# Residue replacements in a nanobody against a Streptomyces HEPN domain protein

The target is a SAV-6107-like HEPN domain-containing protein from Streptomyces.

Target sequence: MPEASPTSTDMGRDVDLALALAQGRPTGPAADEVRKRLRSHIWLLVDPAEEYAKDLADSRARDIATATVDHARGLLRDQGGDPAAMLRLLGKAVYHLMRYASQVQRHGQQQ

Starting nanobody, numbered sequentially along the chain: QVQLQESGGGVVGPGGSLRLACAFSGRTVSAHTMAWFRQTPGEERDFVAAISRRRDKTSYGDFVEGRFTITRDNAKNTVNLQMNFLKPEDTADYYCAALVTGRSSGLAFYWGQGTQVTVSS

This is the structural model for those sequences.
Amino acid sequence: MPEASPTSTDMGRDVDLALALAQGRPTGPAADEVRKRLRSHIWLLVDPAEEYAKDLADSRARDIATATVDHARGLLRDQGGDPAAMLRLLGKAVYHLMRYASQVQRHGQQQ
Amino acid sequence: QVQLQESGGGVVGPGGSLRLACAFSGRTVSAHTMAWFRQTPGEERDFVAAISRRRDKTSYGDFVEGRFTITRDNAKNTVNLQMNFLKPEDTADYYCAALVTGRSSGLAFYWGQGTQVTVSS
């Protein structure tokens, strides 16, 4: 029952699920678990995503990526607000952080 | 072949301490973000702690409240979780995970088999 290594698909599945729950059922046990998992994904992704952001040569792109990472960190401190909005914000943060973190993992051996 | 193996679980009284270790064969732990999760029956895995690759930046789940410390031991190629002031609610299977780049630009976690921590009250 230990799973084989989960893939980025598992995080992507949670992003998709967050959007669906935000539209249909933003409260209750299923939504609570998805918000919890998305926060766990953010905890794992913020540091490699920040590494990516710091390495961007274009200052505008770097500022945008840095702000995205900072916003995601801020979501880890939020305790309330609209449940549907929180699902969408967490999902969007995980989506962007995954893209950043994936790039640094592939390119980190080149730097 | 890549494998993660956890050790150090056991039974301890409330307020006690345990030190978990995660050995990573086939890869160097400092090249990966490494993490600990925990799971109780019927629940999804819950984030405990992570340590970044290369820079040793750490992150912790809110429930940790300063009681756990994640560290990397490059000589032994392990990641460790020092758990202090254990509470009955810390009872769980604890899993080590490594963040790796999967095929076709994806991200993947490699998971260990888990080690049981029981805090009896």

Every structure and binding outcome here is a computer prediction, not a measurement.

1. Q: What do R53K, L99Y and S105G do together? A: Predicted binding is far weaker than for the starting design. In the binder, Arg53 had formed a salt bridge with target Glu51, Arg53 and the Leu99 backbone had hydrogen-bonded to target Gln105, and Ser105 had only grazed the surface. The mutant cannot be placed reliably, so the cause stays open.

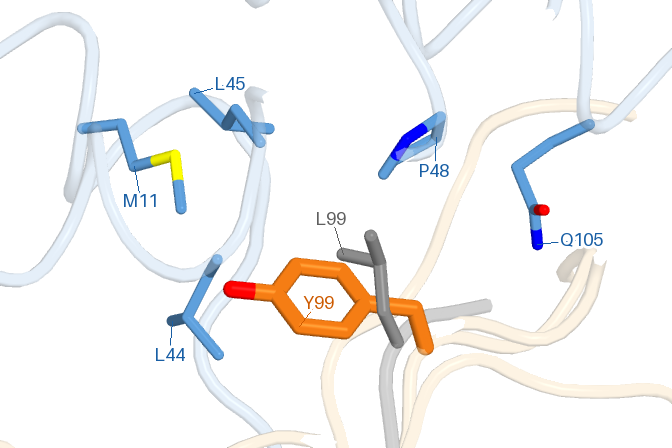
L99Y is laid onto the earlier pose near target Leu44, Pro48 and Gln105, with the old side chain gray, the new one orange and target residues blue. Dashes in these pictures mark polar contacts in a single prediction; the text counts only contacts that most of the models share.

2. Q: How does L107Q, in the CDR3 loop, fare? A: It scores below the starting design. Binder Leu107 had rested against target Ser102 and Gln105, its backbone hydrogen-bonded to target Ser8. The new pose is uncertain, but a polar amide plausibly suits this spot less than a hydrophobic side chain.

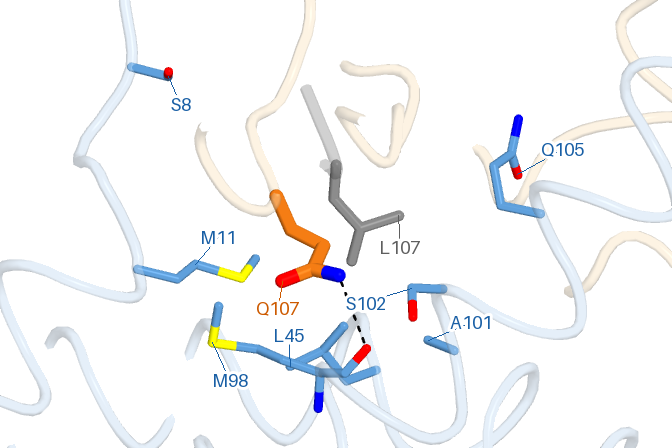
L107Q is shown with target Ser8, Leu45, Met98 and Ser102.

3. Q: What about H32F with L99V? A: Predicted binding is greatly improved, making this the best design so far. The binder shifts, and its position 99 trades the backbone bond to target Gln105 for packing on target Leu44 and Pro48. Binder Phe109 also reaches target Leu45, while Phe32 in CDR1 makes no lasting contact. Better coverage of this hydrophobic patch may explain the gain, though neither replacement can be credited alone.

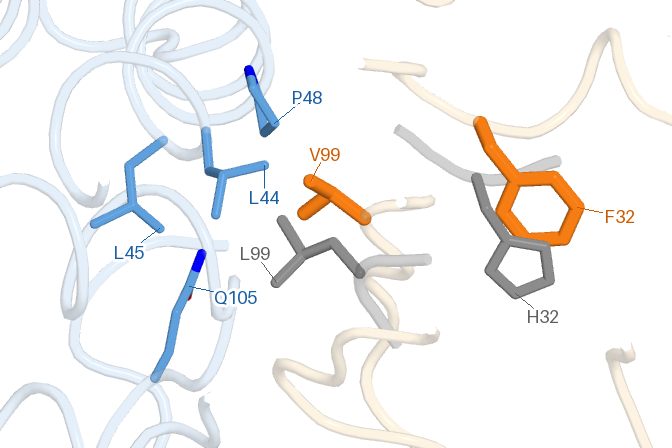
L99V and H32F appear with target Leu44, Leu45, Pro48 and Gln105.

4. Q: What follows from M34V, A108S and F109L? A: The mutant scores above the best design so far and takes its place. Binder Val34 and Ser108, like their predecessors, make no stable contact. Leu109 keeps target Thr7 and Met11, adds Ser8 and gives up Leu44 and Leu45, while the binder's Arg54 backbone gains a hydrogen bond to target Glu51. Leucine may fit the target's N-terminal stretch better, but its effect is not isolated.

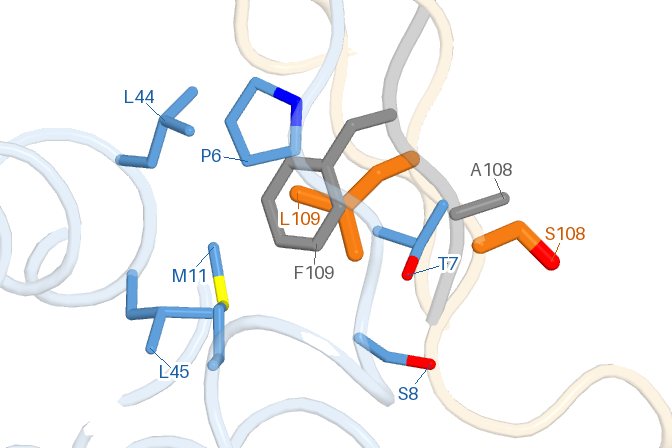
F109L and A108S are drawn with target Thr7, Ser8, Met11 and Leu44.

5. Q: How do G102R, R103H and L109S affect things? A: Predicted binding is reduced. Binder positions 102 and 103 lose their faint contacts, and in a shifted pose Ser109 makes a backbone hydrogen bond with target Thr9 in place of leucine's packing. Framework Glu44 also stops leaning on target Glu33 and Arg37. The new hydrogen bonds, here and in CDR2, apparently do not repay the lost packing.

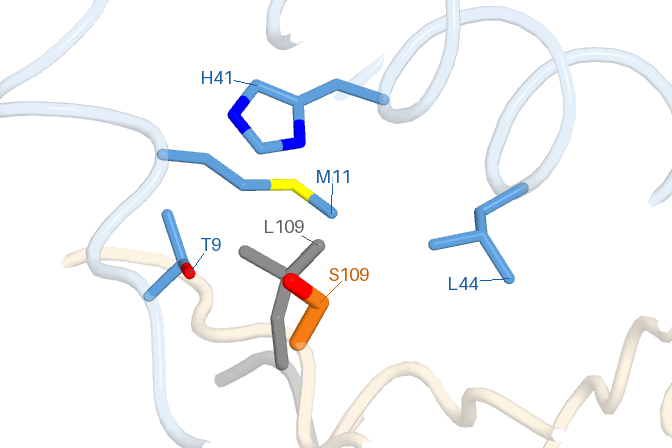
L109S is shown near target Thr9, Met11 and Leu44, with the old binder laid onto the new pose.

6. Q: What happens with R53G, R103D and S105D? A: This mutant scores far below the best design so far. Binder Gly53 cannot keep arginine's salt bridge to target Glu51, and as the pose moves, binder Glu44 loses its own to target Arg37. In CDR3, Asp103 finds no steady partner and Asp105 pairs with target Arg106, which seems too little compensation.

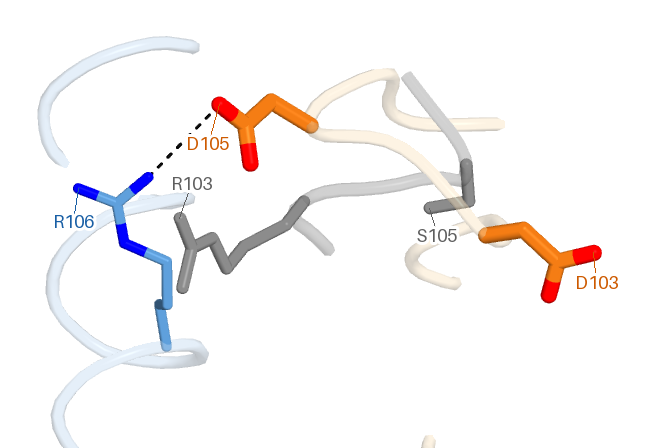
R103D and S105D appear with target Arg106, with the old binder laid onto the new pose.

7. Q: What if V99L, S108A and L109F restore the starting residues at those positions? A: Predicted binding is weaker. Binder Leu99 adds target Leu45 to its contacts, Phe109 exchanges target Ser8 for Leu44, and Ala108 stays uninvolved. Binder Arg54 swaps its backbone bond to target Glu51 for a salt bridge. These contacts offer no clear explanation, but the result favors Val99, Ser108 and Leu109 as a set.

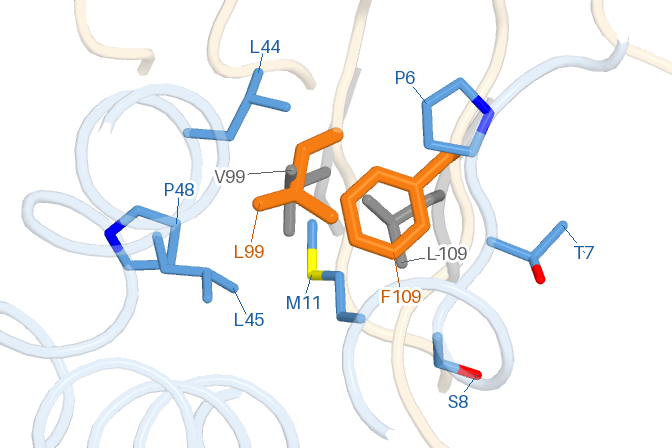
L109F and V99L are shown with target Ser8, Met11, Leu44, Leu45 and Pro48.

8. Q: What does G102S do? A: Predicted binding is essentially unchanged, so glycine stays. Binder Gly102 had brushed target Ser102 and Gln103, and serine merely brushes target Gln111. Binder Thr101 gains packing on target Ser102 as binder Val99 loses target Pro48, perhaps an even trade.

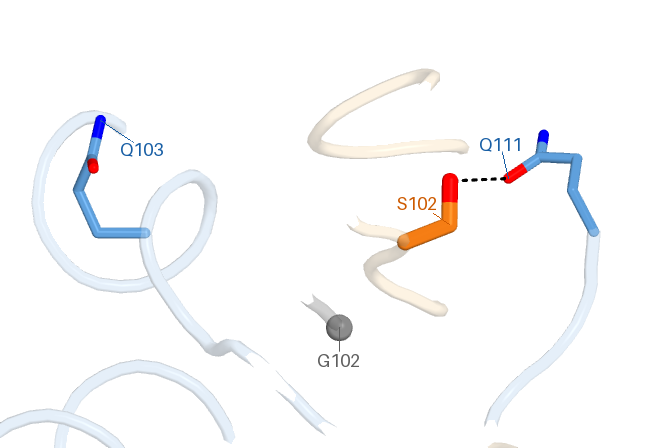
G102S is drawn with target Gln103 and Gln111.

9. Q: How does CDR3 respond to R103G, G106S and L107V? A: Predicted binding is much reduced. Binder positions 103 and 106 were marginal contacts, but Leu107 had nestled among target Ser8, Leu45, Met98, Ala101 and Ser102. The shorter valine retains only Leu45 and Met98, and the binder moves. An underfilled site is a likely contributor, although moving glycines around could also reshape the loop.

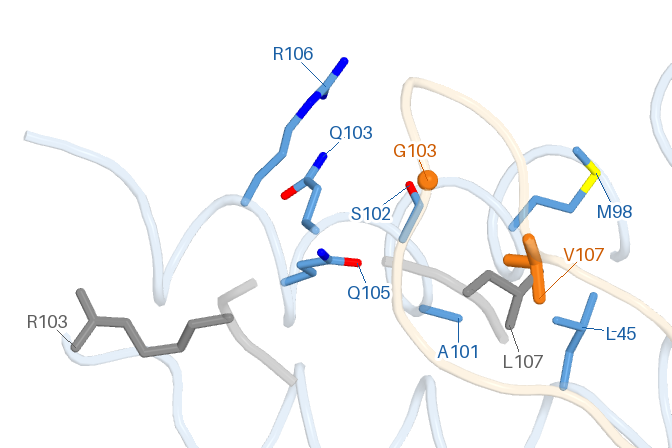
L107V and R103G appear with target Leu45, Met98, Ala101 and Gln105.

10. Q: What is the effect of R54S in CDR2? A: It scores below the best design so far. Binder Arg54 had formed a salt bridge with target Asp55, besides packing and a backbone hydrogen bond with target Glu51. Serine hardly reaches Glu51, and neighboring Arg53 loses its packing there too. This acidic stretch of helix appears to want a long, positive side chain.

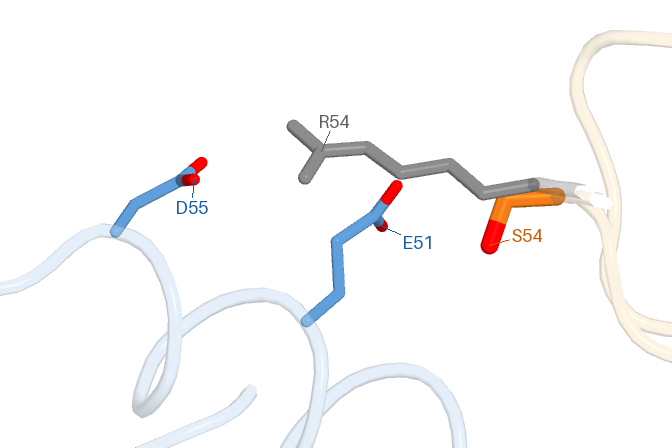
R54S is shown with target Glu51 and Asp55.

11. Q: And S104D? A: Predicted binding stays about level, and the replacement is not kept. Neither serine nor aspartate at this CDR3 position holds on to the target, which may explain the tolerance. Binder Leu107 loses contact with target Met98 and Ala101, at no evident cost.

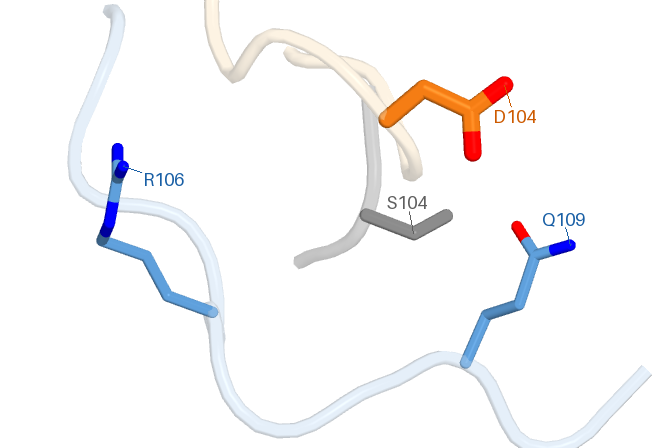
S104D is drawn with target Arg106 and Gln109.

12. Q: What comes of S52V, R54Q and T101V? A: Predicted binding is far weaker. The pose changes, and binder Val52 keeps target Asp47 while adding Pro48. However, binder Gln54 lacks the salt bridge to target Asp55, and Val101, now against target Gln105, cannot make threonine's hydrogen bond to target Gln103. Given R54S, the lost arginine probably accounts for part of the drop.

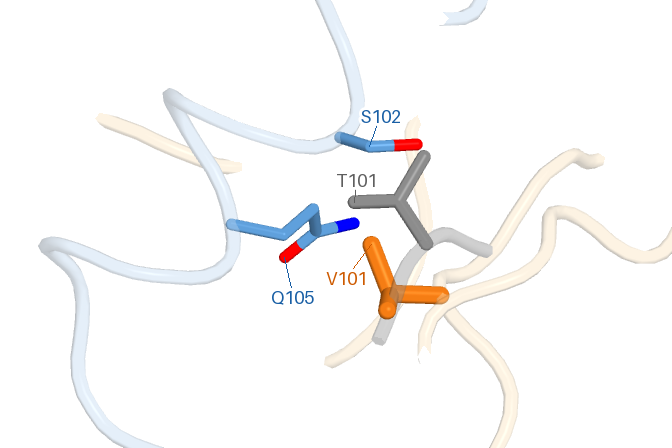
T101V appears near target Ser102 and Gln105, with the old binder laid onto the new pose.

13. Q: Where do R53H, G102P and L107P lead? A: The mutant scores far below the best design so far. It has no trustworthy pose, so its contacts are unknown. It gives up the arginine that paired with target Glu51 and the leucine that lay against target Leu45 and Met98, and the prolines may also distort CDR3 by restricting its backbone.

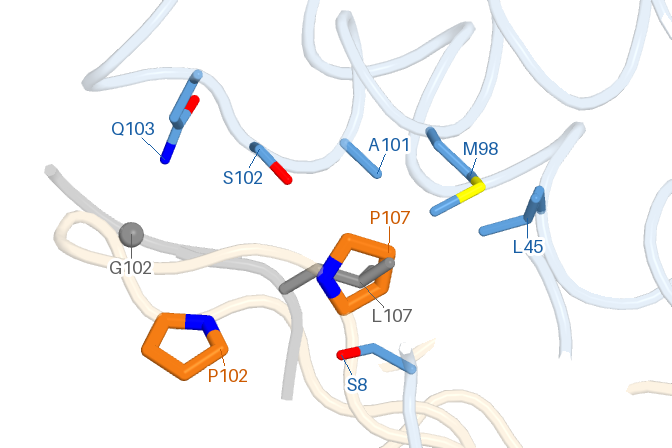
L107P and G102P are shown with target Leu45, Met98, Ser102 and Gln103.

14. Q: How does K57G compare? A: Predicted binding is sharply reduced. Lys57 in CDR2 had formed salt bridges with target Asp47 and Glu50, despite the like charge of target Arg73 nearby. Glycine offers no lasting contact, and binder Arg54 loses its backbone bond to target Glu51. This single replacement suggests that the lysine's charge pairing matters greatly, though added loop flexibility could contribute.

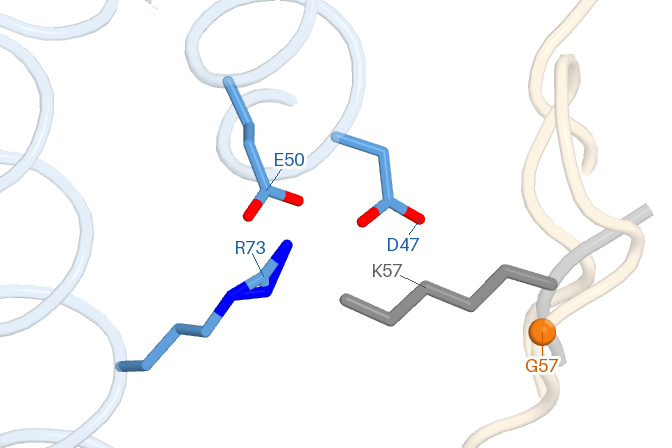
K57G is drawn with target Asp47, Glu50 and Arg73.

15. Q: What does L107F change? A: Predicted binding is stronger, and this becomes the best design so far. Binder Phe107 keeps leucine's contacts with target Ser8, Leu45, Met98 and Ala101, and exchanges Ser102 for Met11. Framework Arg45 also settles against target Ser5. The larger aromatic ring probably fills this mostly hydrophobic site between helices more completely.

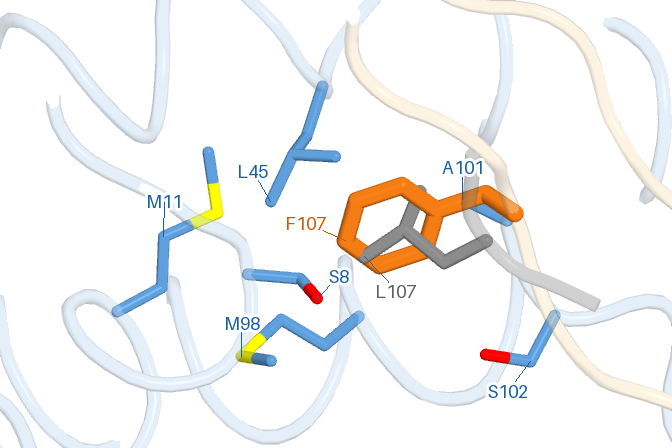
L107F appears among target Ser8, Met11, Leu45, Met98 and Ala101.

16. Q: What results from G106F with F107I? A: The pair scores far below the best design so far. Binder Phe106 finds no steady contact where glycine had skimmed the surface, and Ile107 loses target Ser8 and Met11 while picking up Ser102. The binder shifts, and its Glu44 loses contacts with target Glu33, Lys36 and Arg37. Either the missing ring at 107 or the lost flexibility at 106 could be responsible.

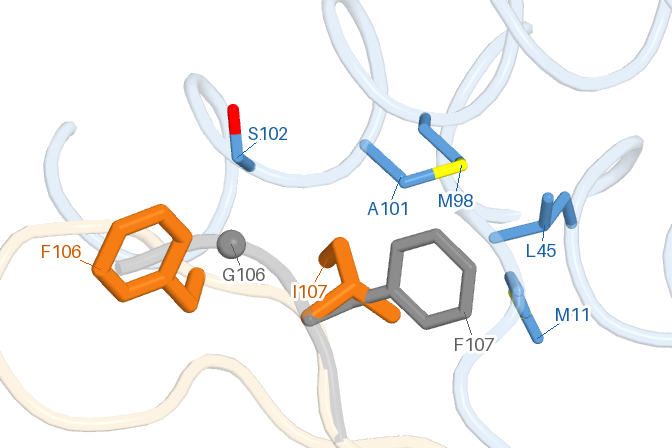
F107I and G106F are shown with target Met11, Leu45 and Met98, with the old binder laid onto the new pose.

The best design overall is mutant 15, which carries H32F, M34V, L99V, L107F, A108S and F109L. It scores far above the start, and its interface is predicted with confidence.

Final sequence: QVQLQESGGGVVGPGGSLRLACAFSGRTVSAFTVAWFRQTPGEERDFVAAISRRRDKTSYGDFVEGRFTITRDNAKNTVNLQMNFLKPEDTADYYCAAVVTGRSSGFSLYWGQGTQVTVSS

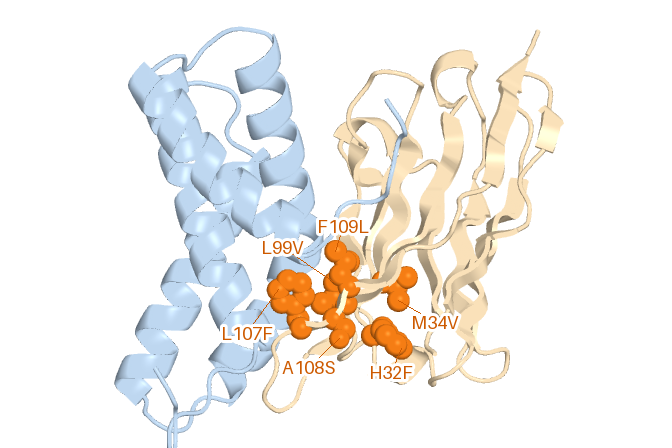
The whole final complex shows the target in pale blue and the binder in pale orange, with side chains that differ from the start as orange spheres.

So what does this target want? The predictions favor long, positive side chains in CDR2, facing an acidic helix: Arg53 for target Glu51, Arg54 for target Asp55, and Lys57 for target Asp47 and Glu50. Single replacements support Arg54 and especially Lys57, whereas Arg53 is changed only in combinations.

In CDR3 they favor hydrophobic side chains sized to their sites. At binder position 107, facing target Met11, Leu45 and Met98, phenylalanine scores above leucine, and leucine above glutamine. Val99 on target Leu44 and Pro48, and Leu109 on target Thr7 and Leu44, are favored over bulkier residues, though only as part of a set.

The untested framework contacts complete the modelled interface. Binder Phe37, Phe47 and Trp111 cover the area around target Trp43 and Leu44, while binder Glu44 and Asp46 pair with target Arg37 and Lys36.

The predictions argue against stripping CDR2 of its positive charges and against a polar residue at 107. Combinations that put valine, isoleucine or proline at 107, or serine at 109, also fare poorly, while the single replacements at peripheral binder positions 102 and 104 make little difference.